The starting design was a 63-residue helical minibinder, set against a DUF4189 domain-containing protein from Lysobacter enzymogenes.

Target: MRSVYRPNAALLSLALVCGFFATSANACPQGMIPNPIGAGGQAECVPGSNYQNWGSAGGGGSSATVYDGYGAFALDEQSLKLGVSDPKDLFRNERQAKRSALKSCKENGGVDCKIVLTFVNECAVTMFGATDSSGSKLAIYTGKGVDTEHAGNEALAKCKATGSPMCEPGQSDCVERWRND

Starting binder: MSTKEKFRELSDEELEREGDFKERIWDIIKEIKFGNSEEVLEELEEKMEILREEMERRKEEKQ

A model of the two together, with the target as the first chain:
Amino acid sequence: MRSVYRPNAALLSLALVCGFFATSANACPQGMIPNPIGAGGQAECVPGSNYQNWGSAGGGGSSATVYDGYGAFALDEQSLKLGVSDPKDLFRNERQAKRSALKSCKENGGVDCKIVLTFVNECAVTMFGATDSSGSKLAIYTGKGVDTEHAGNEALAKCKATGSPMCEPGQSDCVERWRND
Amino acid sequence: MSTKEKFRELSDEELEREGDFKERIWDIIKEIKFGNSEEVLEELEEKMEILREEMERRKEEKQ
């Protein structure tokens, strides 16, 4: 299972750095020593004789590479077969995500699949609408944004702008930055 | 406004169209292997059930 949406050690370091580091049961990070004054103290670890190594991790040119998260949607507009880039894969670039989405669309039975959305470090959604007043002709609109709410609002706006009498949320997907550790 | 409240504001004809619309979407999403299709289907089925309950309520009122 991929760790794209799971808080891994890198994401936990990013999101809860002070809390997690402060709550570690282990000895302090390299360059720090347990606070000798201790009890009720503000810092669990203080600089020691190896403190310089701690700073290097933050500013010394870490070798870990951070990649953008890529995703894509593909659609066969005639059959409304949708393809979504595989959430289990971590794509290095937009082309890889597009290829995955097109493969997904064809596997779902699409014949004339085309890319309808690409998104980077964000969420994307689909929105079903109707192109007629009776609701008999379906269409799919897309939106993207920082979260599913913003992506949904964009897709809904497109659905309403076409005069669709009905709009129904469909699939969603979020991609985020990741590290090759 | 809740889904139930939204459906109660619809005319009988509008409510029937909403039902047909959601059923067609359900059929499309059911065939998709990737993405969050199970979550989408579950949410759509909940809306469809509420819609059916409202249709039954209106039917009983007309008897």

The binder's second helix lay across the target's strands, with F21, I25, I28 and I29 gathered around target F128. A loop reached target Q171 and S172, and the third helix ran past G170 and E168. Every structure and outcome here was computed, not measured. Each mutant was compared with the reference, the best design up to that point.

## Mutant 1: S37→Y

Binder S37, in the third helix, hydrogen-bonded to target Q171. With tyrosine there, predicted affinity rose. Y37 packed against Q171, perhaps offering a broader surface than serine could, and binder F21 shifted its contacts. The mutant became the reference.

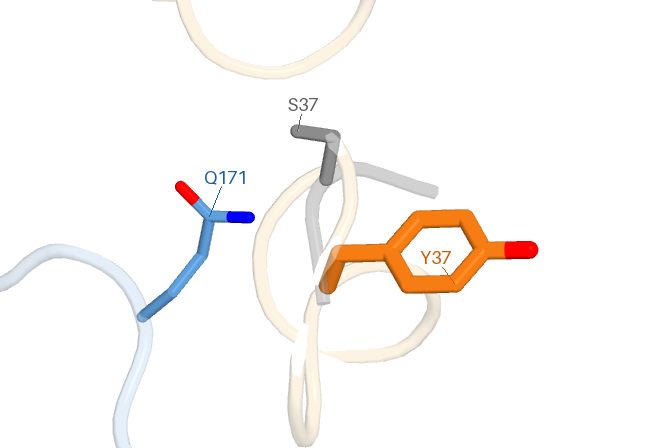
S37→Y beside target Q171, with the old side chain gray, the new one orange and target residues blue. The close-ups each come from a single predicted structure, whose polar contacts are dashed; a bond that most other predictions lack is treated as absent in the text.

## Mutant 2: Y37→F

This mutation removed the hydroxyl from the tyrosine resting on target Q171. Predicted affinity fell sharply. F37 only grazed Q171 and the binder shifted. The hydroxyl seems to matter, though it had shown no hydrogen bond to the target.

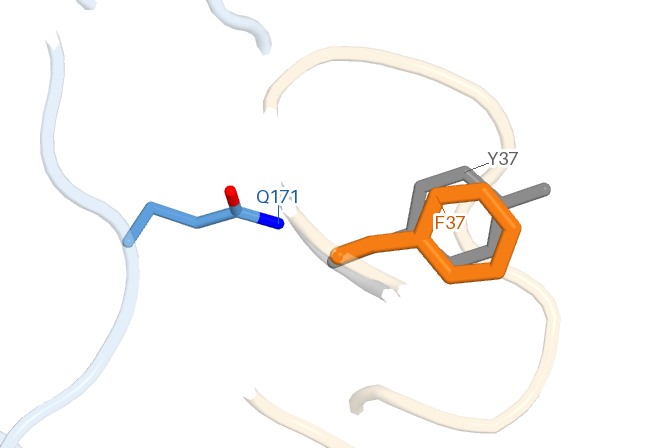
Y37→F near target Q171, with the two binders overlaid.

## Mutant 3: F34→L

In the reference, the binder's loop residue F34 touched target F73, V84, Q171 and D173, with a backbone hydrogen bond to Q171. The leucine mutant ranked far lower. L34 sat against L82, G83 and V84 and lost that bond, probably because it could not span the site as the ring had.

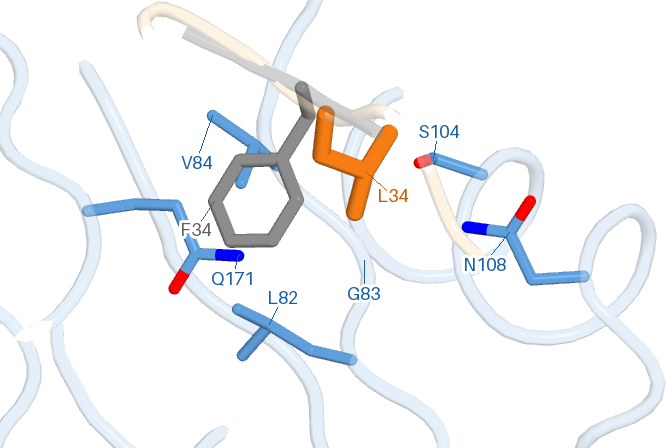
F34→L in overlaid binders, with target L82, G83, V84, S104, N108 and Q171.

## Mutant 4: R17→F and E18→T

In the second helix, R17 hydrogen-bonded to the backbone of target S134 and touched G135, while E18 brushed M166. By the model, the double mutant was much less likely to bind. F17 met G135 and P165 without the hydrogen bond, and T18 lay against M166. Either mutation could have been responsible.

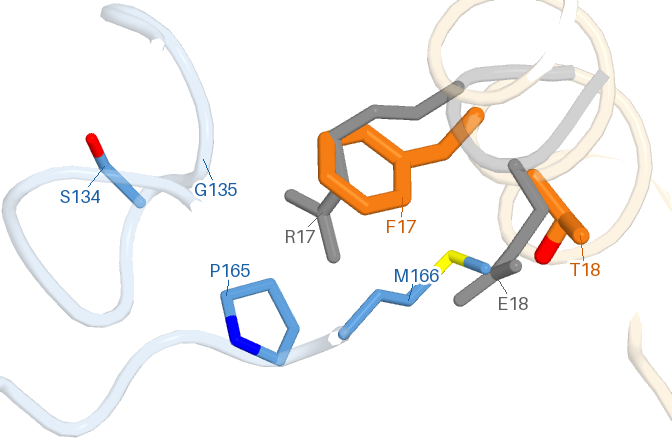
R17→F and E18→T with target S134, G135, P165 and M166.

## Mutant 5: R17→G

This time R17 alone was changed, losing the side chain that lay by target S134 and G135. The mutant ranked higher and became the reference. G17 hardly touched the target, but binder F21 regained F128, G129 and E168. Removing bulk may have let the helix settle better, outweighing the lost hydrogen bond.

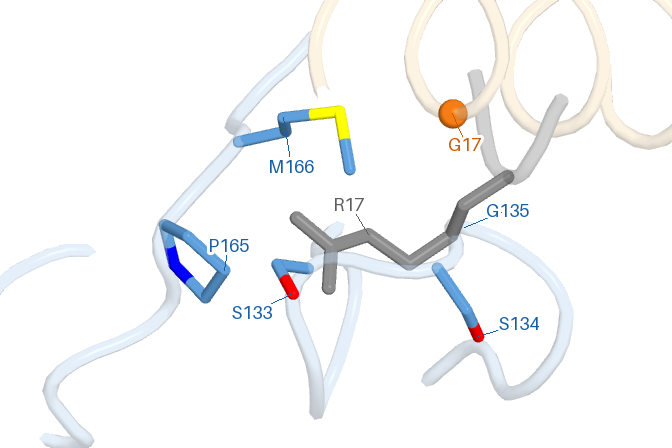
R17→G with target S133, S134, G135, P165 and M166.

## Mutant 6: E18→A

Binder E18 now rested on target M166. Shortening it was predicted to destabilize the complex severely. A18 scarcely reached M166, the binder moved, and F34 lost its backbone bond to Q171. Glutamate's longer side chain may help brace the helix.

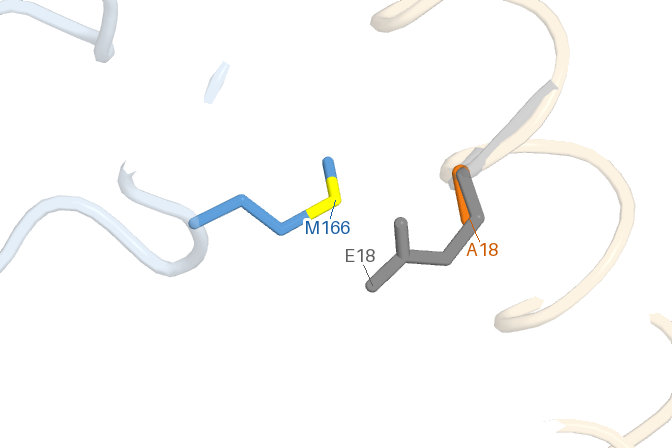
E18→A near target M166, with the two binders overlaid.

## Mutant 7: T3→D and K33→G

T3, in the binder's first helix, had no lasting target contact, and loop residue K33 only skimmed target Q171. Together the mutations ranked far lower, and the model could not place the binder with confidence. Glycine may have loosened the loop, but neither mutation was tested alone.

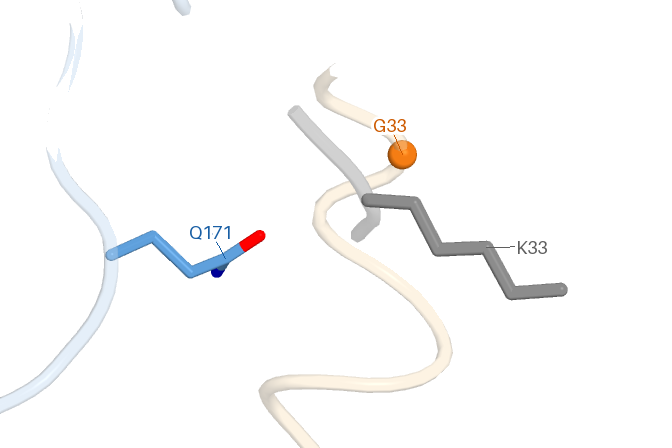
K33→G near target Q171, overlaid on the reference pose.

## Mutant 8: T3→D and K30→F

Neither T3 nor K30, in the binder's second helix, touched the target consistently. Predicted affinity dropped steeply. The new residues made no steady contacts either, yet the binder shifted and F21 lost target F128 and A130. The contacts do not reveal why.

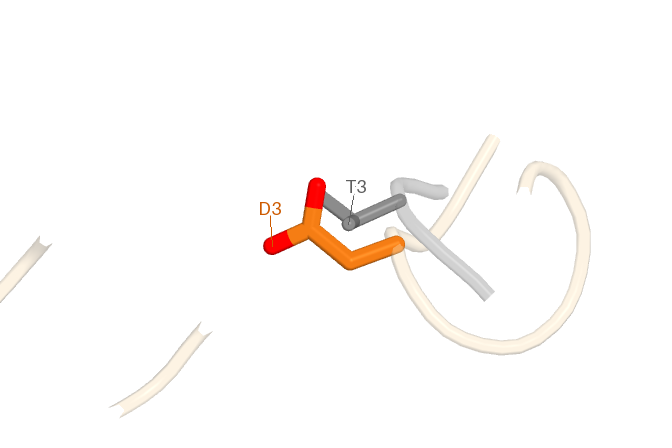
T3→D, with no target residue close enough to draw.

## Mutant 9: E18→K and F34→L

Binder E18 lay on target M166, and F34 sat among F73, L82, V84, Q171 and D173. This pair was far less likely to bind, by the model, and had no reliable placement. F34→L had already been costly alone, so the charge reversal cannot be judged separately.

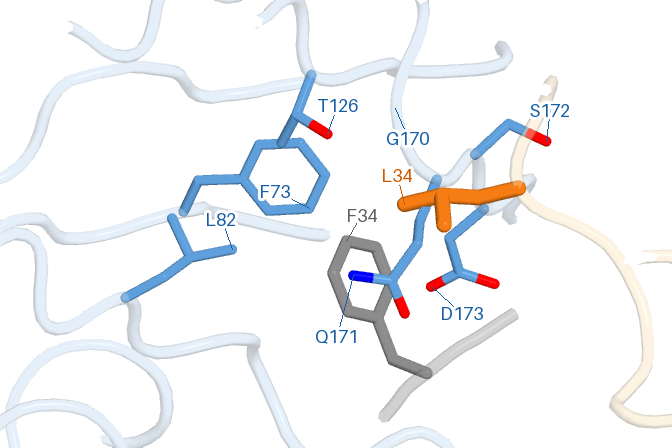
F34→L on the reference pose, with target F73, L82, T126 and G170 through D173.

## Mutant 10: E43→S

E43, in the binder's third helix, made no steady contact with the target. Serine lowered predicted affinity. It made none either, though binder F21 lost target A130 and E168. Serine's weaker preference for helices is one possible indirect cause.

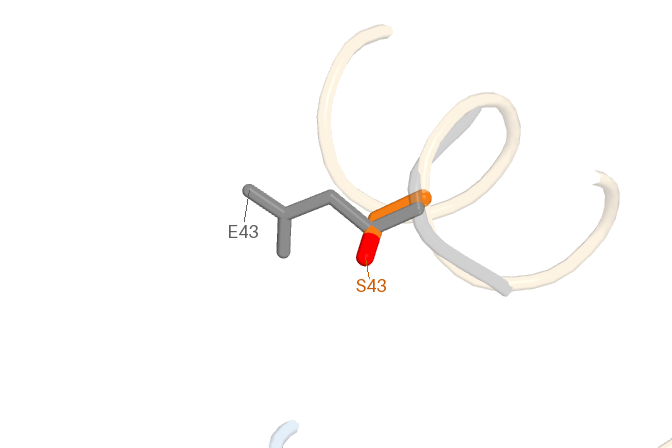
E43→S, with no target residue close enough to draw.

## Mutant 11: Y37→Q

Glutamine replaced the binder ring that leaned on target Q171. The mutant ranked much lower. Q37 made only glancing contact, the pose changed, and binder I28 lost target F128. Alongside the phenylalanine result, this suggests that the position favors a ring and a polar tip together.

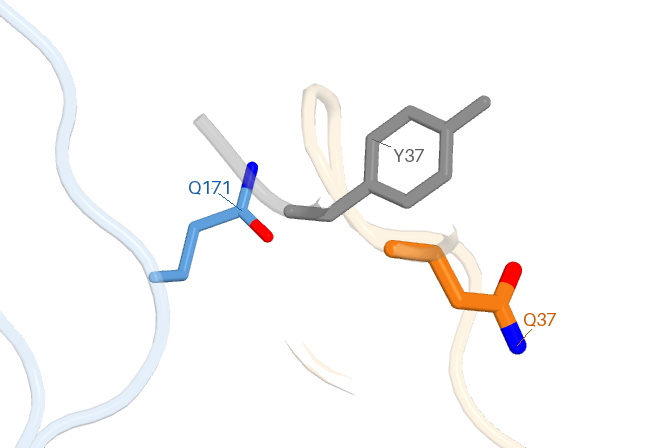
Y37→Q beside target Q171.

## Mutant 12: R24→L and F34→N

R24, in the second helix, touched target L138 and hydrogen-bonded to the S136 backbone, while F34 occupied its site by F73 and V84. Predicted affinity fell heavily, and no convincing pose emerged. Asparagine probably suits that partly hydrophobic site poorly, but losing R24 may also have contributed.

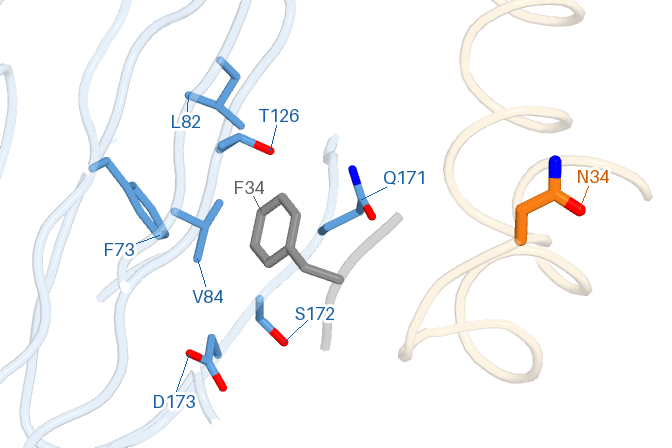
F34→N on the reference pose, with target F73, L82, V84, T126, Q171, S172 and D173.

## Mutant 13: D20→N and I25→V

In the second helix, D20 barely reached target S134 and G135, and I25 packed against F128 and E168. The pair was predicted to stabilize the complex and was carried forward. N20 hydrogen-bonded to the S134 backbone and touched G135, V25 kept isoleucine's partners, and F21 gained a backbone hydrogen bond with G135. Unlike aspartate, asparagine can donate a side-chain hydrogen bond, which may have helped, though the credit cannot be divided.

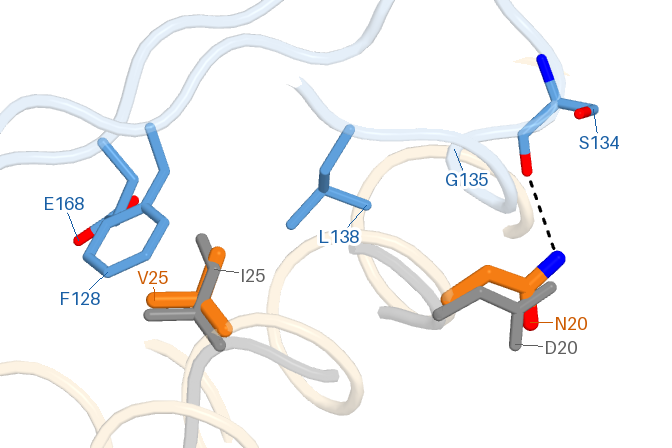
D20→N and I25→V with target F128, S134, G135, L138 and E168.

## Mutant 14: F21→I

Binder F21 touched target F128 through A130, G135, L138 and M166 through E168. With isoleucine, predicted affinity plunged. I21 kept only M166, and N20 lost its hold on the target loop. A shorter, branched side chain apparently could not bridge these strands.

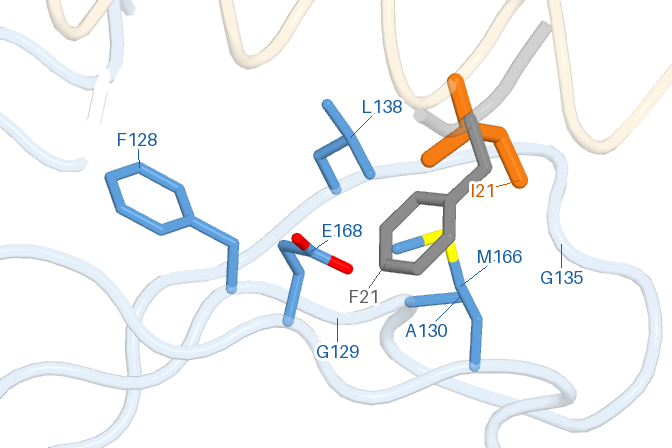
F21→I with target F128, G129, A130, G135, L138, M166 and E168.

## Mutant 15: G17→T

Binder G17 sat just within reach of target S133 through G135 and M166. Threonine ranked lower. It packed against S134 and M166, but N20 lost G135, Y37 lost Q171, and binder E18 came near the like-charged target E168. As with arginine, a side chain here may have disturbed the fit.

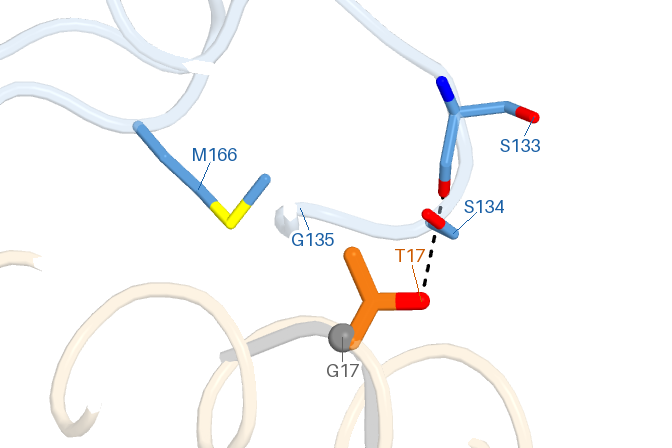
G17→T with target S133, S134, G135 and M166.

## Mutant 16: I28→T

I28, in the second helix, packed against target L80 and F128. Threonine left predicted affinity essentially unchanged, and the reference stayed. T28 kept F128 but lost L80, while V25 picked up L138, perhaps in compensation.

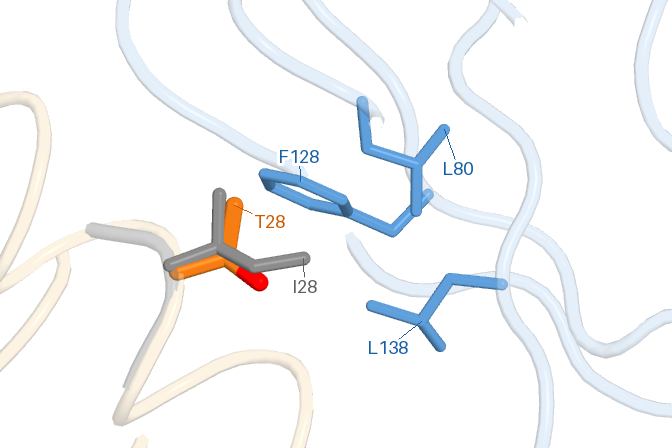
I28→T with target L80, F128 and L138.

## What the predictions favor

The best design carried R17→G, D20→N, I25→V and S37→Y. It ranked far above the start, with a confidently modelled interface.

Final binder: MSTKEKFRELSDEELEGEGNFKERVWDIIKEIKFGNYEEVLEELEEKMEILREEMERRKEEKQ

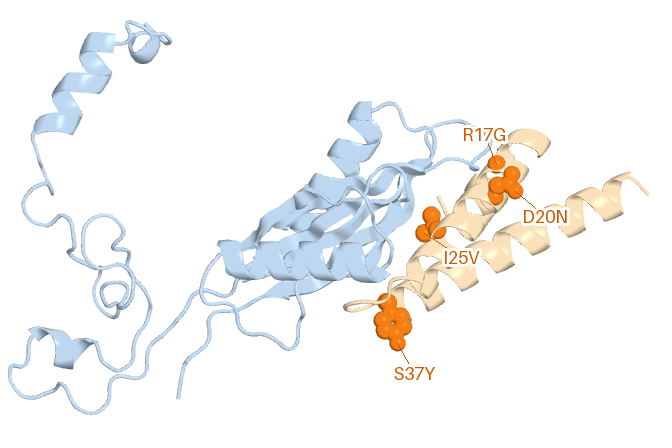
The final complex, with the target pale blue, the binder pale orange and the mutated side chains as orange spheres.

The predictions favor two phenylalanine anchors on the binder: F21 between target F128, L138 and M166, and F34 among F73, L82 and V84. Tyrosine suits binder position 37 against target Q171, and glutamate suits 18 against M166. Near the target's S134 loop, they favor glycine at 17 and asparagine at 20, the latter tested only with V25. Position 28 tolerates threonine. Binder K22 and K47 form salt bridges with target E168, and E31 with K81, though none was tested.

By the model, a designer should avoid shrinking either anchor, replacing Y37, trimming E18 or adding bulk at 17. Even positions away from the interface call for care, since E43→S lowered predicted affinity without steadily touching the target.